Side-chain substitutions in a minibinder for a MobV family relaxase

The target is a MobV family relaxase from Staphylococcus aureus.

Target sequence: MSYSIIRIAKVKSKTNTRGIQKHVQRQNKNYENLDIDLENSYLNYDLVNDNLIDFNQKIDEKIEQNYKGKRKIRKDAVKHIDGLITSDNSFFEQLTPEETKMFFEHAKSFLEQEYGKDNLLYATVHMDELTPHMHYGIVPITEDGRLSAKE

Starting binder sequence: SLKEAAEIVREVMRDFLKSDDEDYPYLVLVIRIPQDESGKLVIIPYVAELSVNPYDLSEEELSEYLKPIIVRIFPLKSKEDYRRFFDVLFLGN

The two are predicted to dock like this:
């Protein structure tokens, strides 16, 4: 049975964002997910950034640059969307590594079209688990410079 | 058509991001390719809006929350059309 998964999470706190960063960038020494093979983490890649970034710092920078609201942003405002795009293992087993990268490049382009290129924080492809998958992060700033309202 | 299925998926994602429902901060979309009663492959998108992190759910537990988004059948000739669905979804082709 073939399937594909798209996940979207509204991340409510800087603490949760930091935890996501540690997972996405493989900064924890131990993982509850025993399927992670850290010896293969060198195969992981990011389609947005050449180097590791600090998620909370980048989110703050994008808000400072692009937020145009009159009021201070609420403490509980959603500043970070974290998501996942993947398919089943049988889908990727038929692909070369280059074809797998192209699939995720296309997924990245989709995210840029839907959410805006400036709003995409990361698109990190994990190749060190059972099935390839891409984590992505977004700052949900609308074209008019507000948070949470989309389109 | 494949374009119709892709647009429905995009619309669900857009609606979720517009929502102010703080109790359901997670969306999971699962796109399955079952066989219909005649043996043809079809695309069926499923959605769950969750209050719990889906990473904490088994596949069986997640399956209990998933609901089909549409009633239309989008037949496929082969698994190669499954790759084409993602081209349509991601690239608009």
């Amino acid at each position: 049975m073939s399937y594909s998964i798209i996940r979207i999470a509204k991340v409510k706190s800087k603490t949760n964002t930091r935890g996501i960063q540690k997972h996405v960038q493989r900064q924890n020494k131990n993982y509850e997910n025993l399927d992670i093979d850290l010896e293969n983490s060198y195969l992981n890649y990011d389609l947005v950034n050449d180097n590791l970034i600090d998620f909370n710092q980048k989110i703050d920078e994008k808000i400072e640059q692009n937020y145009k609201g009159k009021r201070k942003i609420r403490k509980d405002a959603v500043k970070h969307i974290d998501g996942l795009i993947t398919s089943d293992n049988s889908f990727f087993e038929q692909l070369t590594p280059e074809e797998t990268k192209m699939f995720f490049e296309h997924a990245k382009s989709f995210l840029e079209q839907e959410y805006g290129k400036d709003n995409l924080l990361y698109a990190t492809v994990h190749m060190d688990e059972l099935t390839p998958h891409m984590h992505y992060g977004i700052v949900p700033i609308t074209e008019d410079g507000r948070l949470s309202a989309k389109e | 058509s494949l374009k119709e299925a892709a647009e429905i998926v995009r619309e669900v994602m857009r609606d979720f991001l517009k929502s102010d429902d703080e109790d359901y901060p997670y969306l999971v979309l699962v796109i399955r390719i079952p066989q219909d009663e005649s043996g043809k492959l079809v695309i069926i998108p499923y959605v769950a809006e969750l209050s719990v992190n889906p990473y904490d759910l088994s596949e069986e537990e997640l399956s209990e929350y998933l609901k089909p988004i549409i009633v239309r059948i989008f037949p496929l000739k082969s698994k190669e059309d499954y790759r084409r669905f993602f081209d349509v979804l991601f690239l608009g082709n």

All structures and binding outcomes described here are computed predictions, not measurements.

1. The starting design serves as the template, and with V28F and K79T its predicted affinity decreases. In the binder's first strand, Val28 rests against target Arg7, and the larger Phe28 reaches Ile5 as well. Binder position 79, in the third helix, makes no lasting contact as either lysine or threonine. Elsewhere, binder Lys18 leaves target Glu151. These contacts do not explain the decline, and the template is kept.

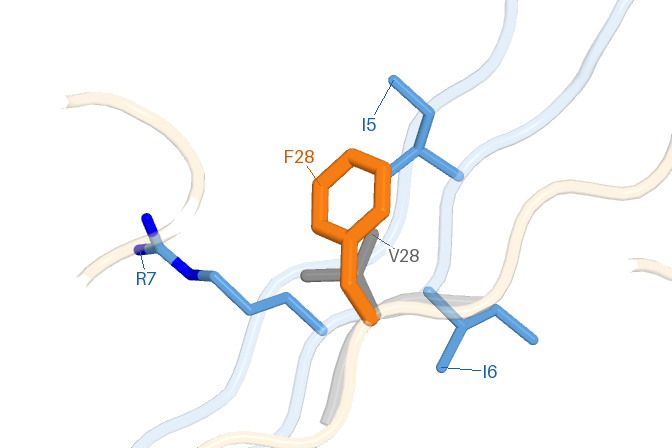
V28F beside target Ile5, Ile6 and Arg7, with the old side chain in gray, the new one in orange and target residues in blue. Throughout, dashed lines are the polar contacts of just the one model drawn; a bond that most other predictions lack is treated as absent in the text.

2. Combining E22G with V30D increases predicted affinity. The binder's loop residue Glu22 forms a salt bridge with target Arg74 but also lies near the like-charged Asp76. Gly22 gives up both interactions and keeps the backbone hydrogen bond to target Lys12. In the first strand, Val30 touches target Tyr3, whereas Asp30 hydrogen-bonds to Ser4. The binder also repositions, and its Asp21 gains a salt bridge with target Lys10. Glycine's flexibility may ease this rearrangement, though neither substitution can be credited alone. This candidate becomes the template.

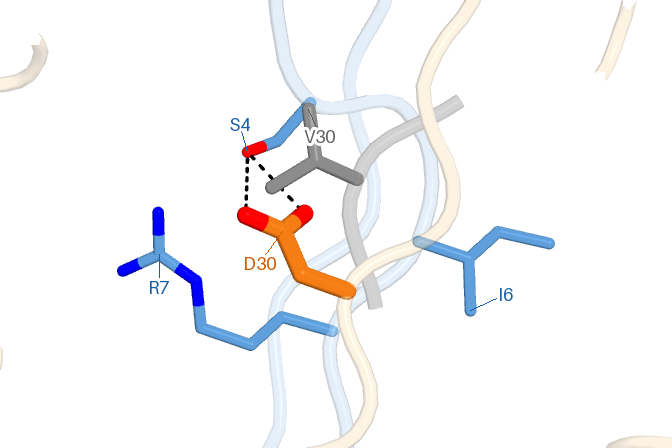
V30D near target Ser4, Ile6 and Arg7, with the old binder laid onto the new pose.

3. Predicted affinity decreases sharply with L17F and S19M. Leu17, in the binder's first helix, lies against target Ile81 and Tyr115, and Phe17 extends this contact to Ile8, Ala149 and Lys150. In the following loop, Met19 keeps a backbone hydrogen bond to target Lys10 but loses the one made by the serine hydroxyl. Binder Phe16 also loses its bond to that lysine. The added nonpolar contact may be too little to repay the lost polar interactions. The template is unchanged.

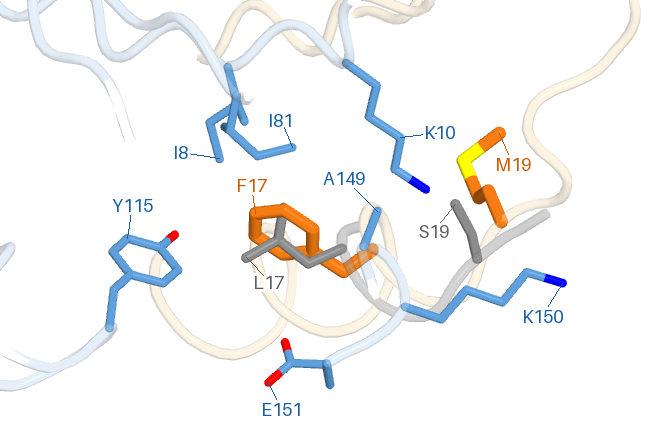
L17F and S19M with target Ile8, Lys10, Ile81, Tyr115, Ala149, Lys150 and Glu151.

4. The next candidate carries M13I and I31V, and its predicted affinity decreases. From the binder's first helix, Met13 spans target Ile6, Ile8 and Phe110, but the shorter, branched Ile13 misses Phe110. In the first strand, Val31 still touches target Ile5, yet loses the packing on Ile6 and the backbone pairing that Ile31 provides. Both substitutions shorten a nonpolar side chain, which suggests that reach matters here. Neither is retained.

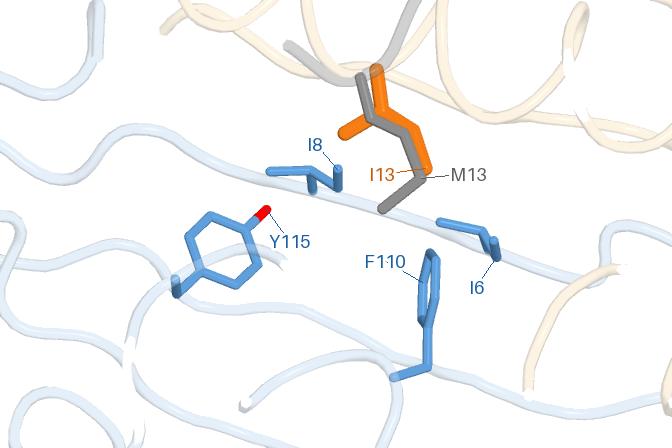
M13I among target Ile6, Ile8, Phe110 and Tyr115.

5. Y55W together with L91H decreases predicted affinity. The binder's loop residue Tyr55 nestles against target Ile20, His23 and His135 and hydrogen-bonds to Asp82 and His135. Trp55 preserves the packing but, lacking the hydroxyl, loses those bonds. In the third helix, His91 contacts target His106 just as Leu91 does. The missing hydroxyl is a plausible cause, although the more polar histidine could contribute. The template stands.

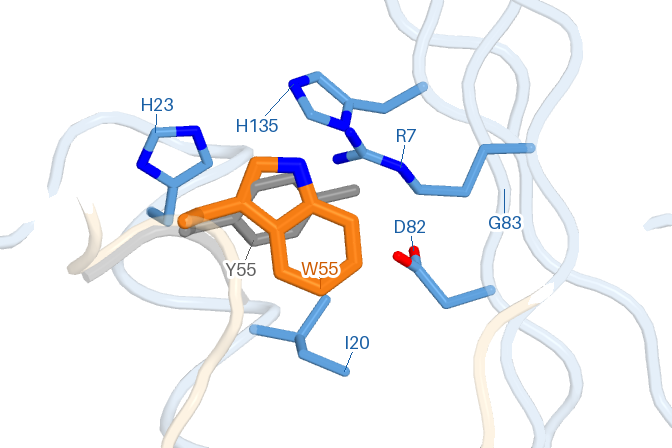
Y55W with target Arg7, Ile20, His23, Asp82, Gly83 and His135.

6. A large decrease in predicted affinity follows K18R and L89Y. Lys18, in the binder's first helix, only grazes target Ala149, while Arg18 settles against Lys150, bringing positive groups near each other. In the third helix, Leu89 contacts target Phe110, and Tyr89 adds Ile6. Meanwhile binder Met13 loses Phe110, so the bulkier tyrosine may be crowding a neighbor out of this hydrophobic patch. The candidate is set aside.

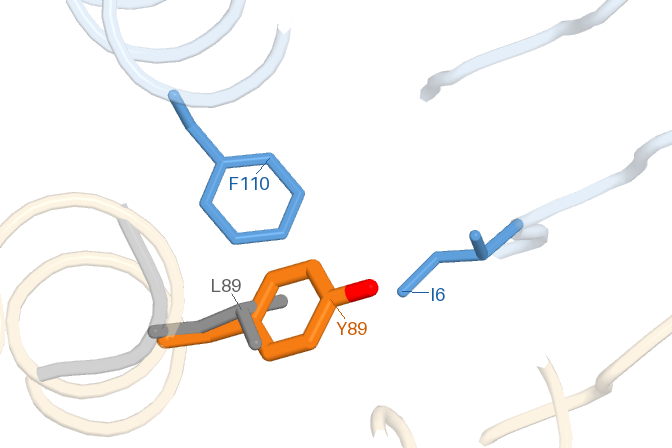
L89Y against target Ile6 and Phe110.

7. With P25I and K79N, predicted affinity decreases steeply. Pro25, in the loop before the binder's first strand, lightly brushes target Lys10, Val11, Lys12 and Asn16. Ile25 instead packs against target Ile8 and pairs with its backbone. In the third helix, Lys79 skims target Asp88 and Ser90, whereas Asn79 hydrogen-bonds to Gln94. The binder moves, breaking the salt bridge from its Asp21 to target Lys10. Proline's rigid ring may help hold the strand in alignment. Both substitutions are dropped.

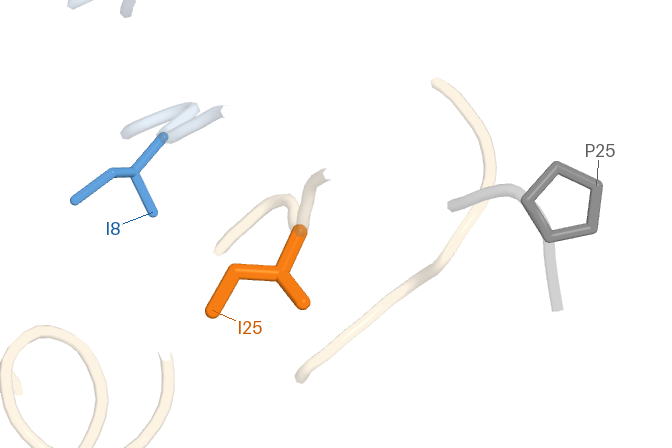
P25I near target Ile8, with the old binder laid onto the new pose.

8. Introducing I31M and F90Y greatly decreases predicted affinity. In the binder's first strand, Met31 keeps the packing and backbone pairing with target Ile6 but loses both with Ile5. Phe90, in the third helix, sits among target Ile85, Phe103, His106, Ala107 and Phe110. Tyr90 occupies the same pocket, though without touching His106. Its hydroxyl finds no hydrogen-bond partner on the target and may be costly to bury there. The template stays as it is.

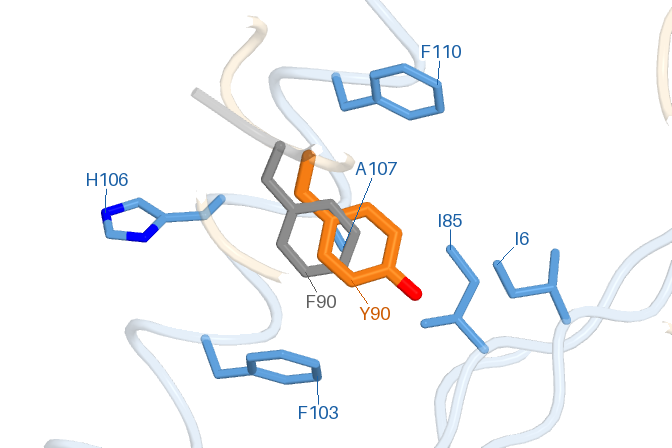
F90Y among target Ile6, Ile85, Phe103, His106, Ala107 and Phe110.

9. For Y24M with D56N, both in binder loops, predicted affinity decreases. Tyr24 makes a backbone hydrogen bond to target Lys12, which Met24 trades for packing against Ala9 and Asn16. Asp56 has no stable partner, and Asn56 only just reaches target Glu32. Binder Asp21 loses its bonds to target Lys10 and Lys12, while binder Asp20 gains a salt bridge with Lys12. The rearranged loop may fit less well, and the template is retained.

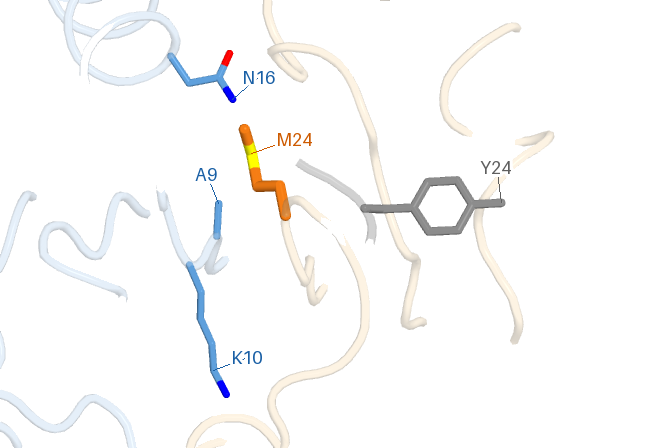
Y24M near target Ala9, Lys10 and Asn16, with the old binder laid onto the new pose.

10. Y55S and F90V bring a marked decrease in predicted affinity. In the binder's loop, Ser55 touches only target His23, giving up the tyrosine's other packing and its hydrogen bonds. In the third helix, Val90 keeps target His106 and Phe110 and picks up Ser109 and Gln113, but no longer reaches Ile85, Phe103 or Ala107. Removing these aromatic rings probably leaves both sites underfilled. Neither substitution goes forward.

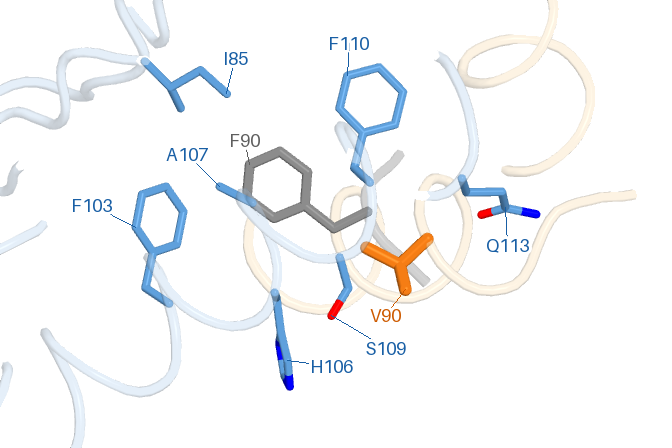
F90V with target Ile85, Phe103, His106, Ala107, Ser109, Phe110 and Gln113.

11. With L27K and P34F, both in the binder's first strand, predicted affinity increases. Lys27 loses the leucine's packing against target Lys10 but keeps the backbone pairing. Pro34 scarcely meets target Ser2, whereas Phe34 lies against Met1 and Tyr3. Nearby, binder Arg32 gains a hydrogen bond to target Tyr3, and binder Ile33 pairs with the Ser4 backbone and contacts Ile6. A few other strand contacts lapse. Replacing proline frees a backbone amide and may let the strand extend, although the two substitutions are not tested separately. This candidate is the new template.

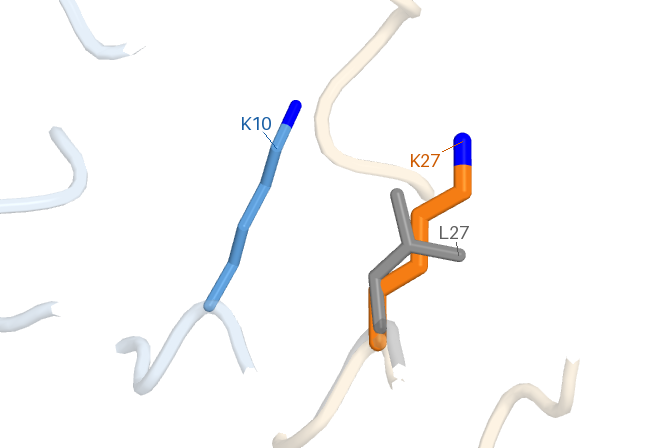
L27K beside target Lys10.

12. Predicted affinity decreases when P25Y and F86M are added. In the binder's loop, Tyr25 pairs with the backbone of target Lys12, as Pro25 does. In the third helix, Met86 touches target Ser4 and Phe103, as Phe86 does. The direct contacts thus offer no explanation, although binder Leu17 loses its hydrogen bond to target Lys10. Exchanging rigid residues for more flexible ones may carry a cost. The template is kept.

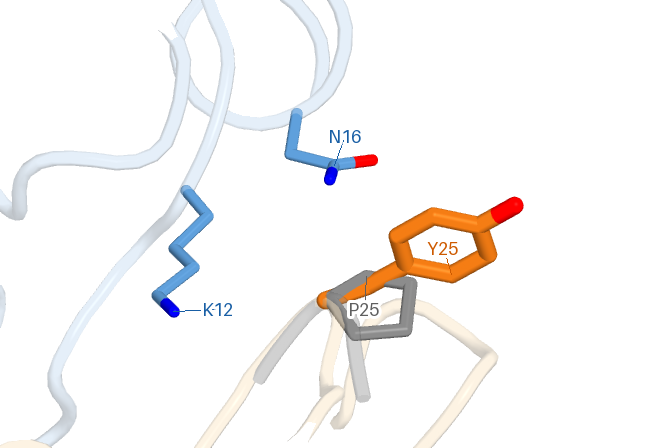
P25Y beside target Lys12 and Asn16.

13. Pairing F34T with F90L decreases predicted affinity substantially. At the end of the binder's first strand, Thr34 keeps target Tyr3 and hydrogen-bonds to the Ser2 backbone, but loses the phenylalanine's contact with Met1. In the third helix, Leu90 meets the same target residues as Phe90: Phe103, His106, Ala107 and Phe110. The salt bridge from binder Arg14 to target Glu114 also disappears. The smaller side chains may cover their nonpolar surfaces less fully. The candidate is not adopted.

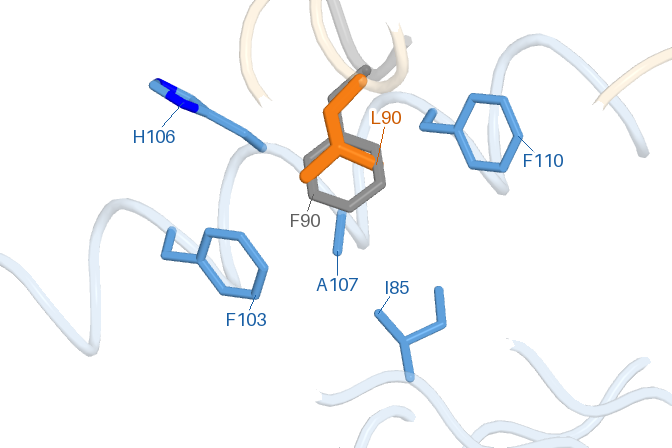
F90L among target Ile85, Phe103, His106, Ala107 and Phe110.

14. When F90L is combined with L91T, both in the binder's third helix, predicted affinity decreases. Leu90 keeps the phenylalanine's partners and Thr91 still touches target His106, while binder Ile33 loses target Ile6. Leucine may fill the pocket less snugly, and threonine is less suited to a helix. The decline is milder than in candidate 13, which hints that binder Phe34 matters, although the differing residue at position 91 prevents a clean comparison. The template does not change.

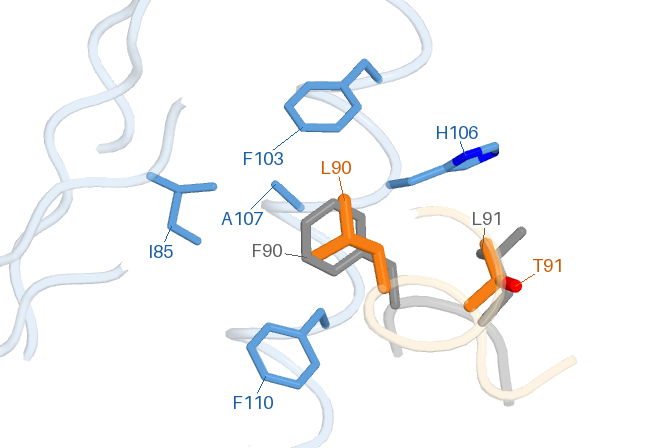
F90L and L91T with target Ile85, Phe103, His106, Ala107 and Phe110.

15. Y26W and I33V, both in the binder's first strand, decrease predicted affinity by a wide margin. Trp26 packs against target Val11, Asn16 and Ile20 as Tyr26 does, but loses the hydrogen bond to Asn16. Val33 keeps its backbone pairing with target Ser4 and falls short of Ile6. Binder Phe16 also loses its hold on target Lys10. The lost hydroxyl and the shortened side chain could each contribute, and the template is retained.

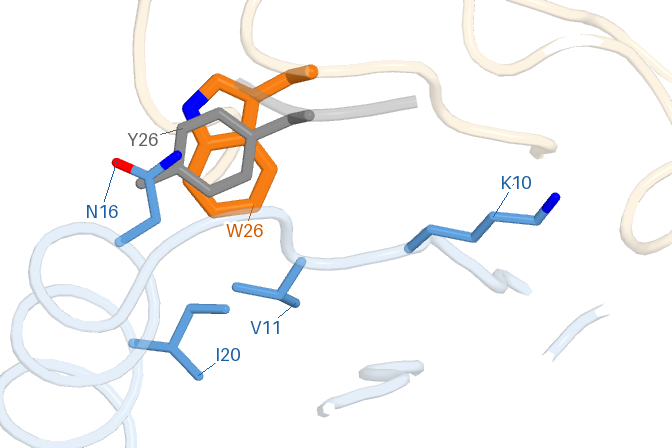
Y26W with target Lys10, Val11, Asn16 and Ile20.

The best design overall is candidate 11, which carries E22G, L27K, V30D and P34F. Its interface is modelled with confidence, and its predicted affinity is far higher than that of the starting design.

Final binder sequence: SLKEAAEIVREVMRDFLKSDDGDYPYKVLDIRIFQDESGKLVIIPYVAELSVNPYDLSEEELSEYLKPIIVRIFPLKSKEDYRRFFDVLFLGN

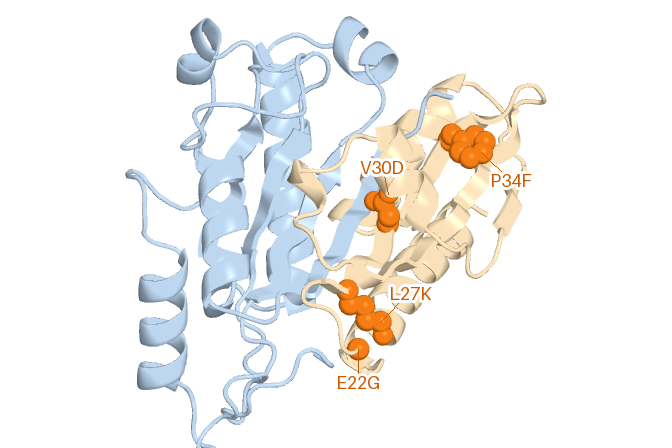
The whole final complex, with the target in pale blue, the binder in pale orange and the side chains that differ from the start as orange spheres.

The predictions favor a binder whose strand pairs with the target's N-terminal strand, with binder Lys27, Leu29, Ile31 and Ile33 opposite target Lys10, Ile8, Ile6 and Ser4. Binder positions 31 and 33 appear to suit isoleucine, which packs on target Ile6, and position 34 an aromatic ring against target Met1 and Tyr3. Acidic side chains at binder positions 21 and 30 complement target Lys10 and Arg7, while Gly22 and Pro25 seem to suit the connecting loop.

On the target's hydrophobic face, the favored binder residues are Met13, long enough to reach target Phe110, Leu17 by target Tyr115, and Phe86, Leu89 and Phe90 around target Phe103 and Phe110. Tyrosine is preferred at binder positions 26 and 55, where it combines packing with hydrogen bonds to target Asn16 and to Asp82 and His135, respectively.

Because every candidate pairs substitutions, these individual preferences remain inferences. Taken together, the predictions argue against shortening the interface's nonpolar side chains, replacing its hydrogen-bonding tyrosines, adding a hydroxyl at binder position 90, or enlarging positions 17 and 89 simply to gain contact.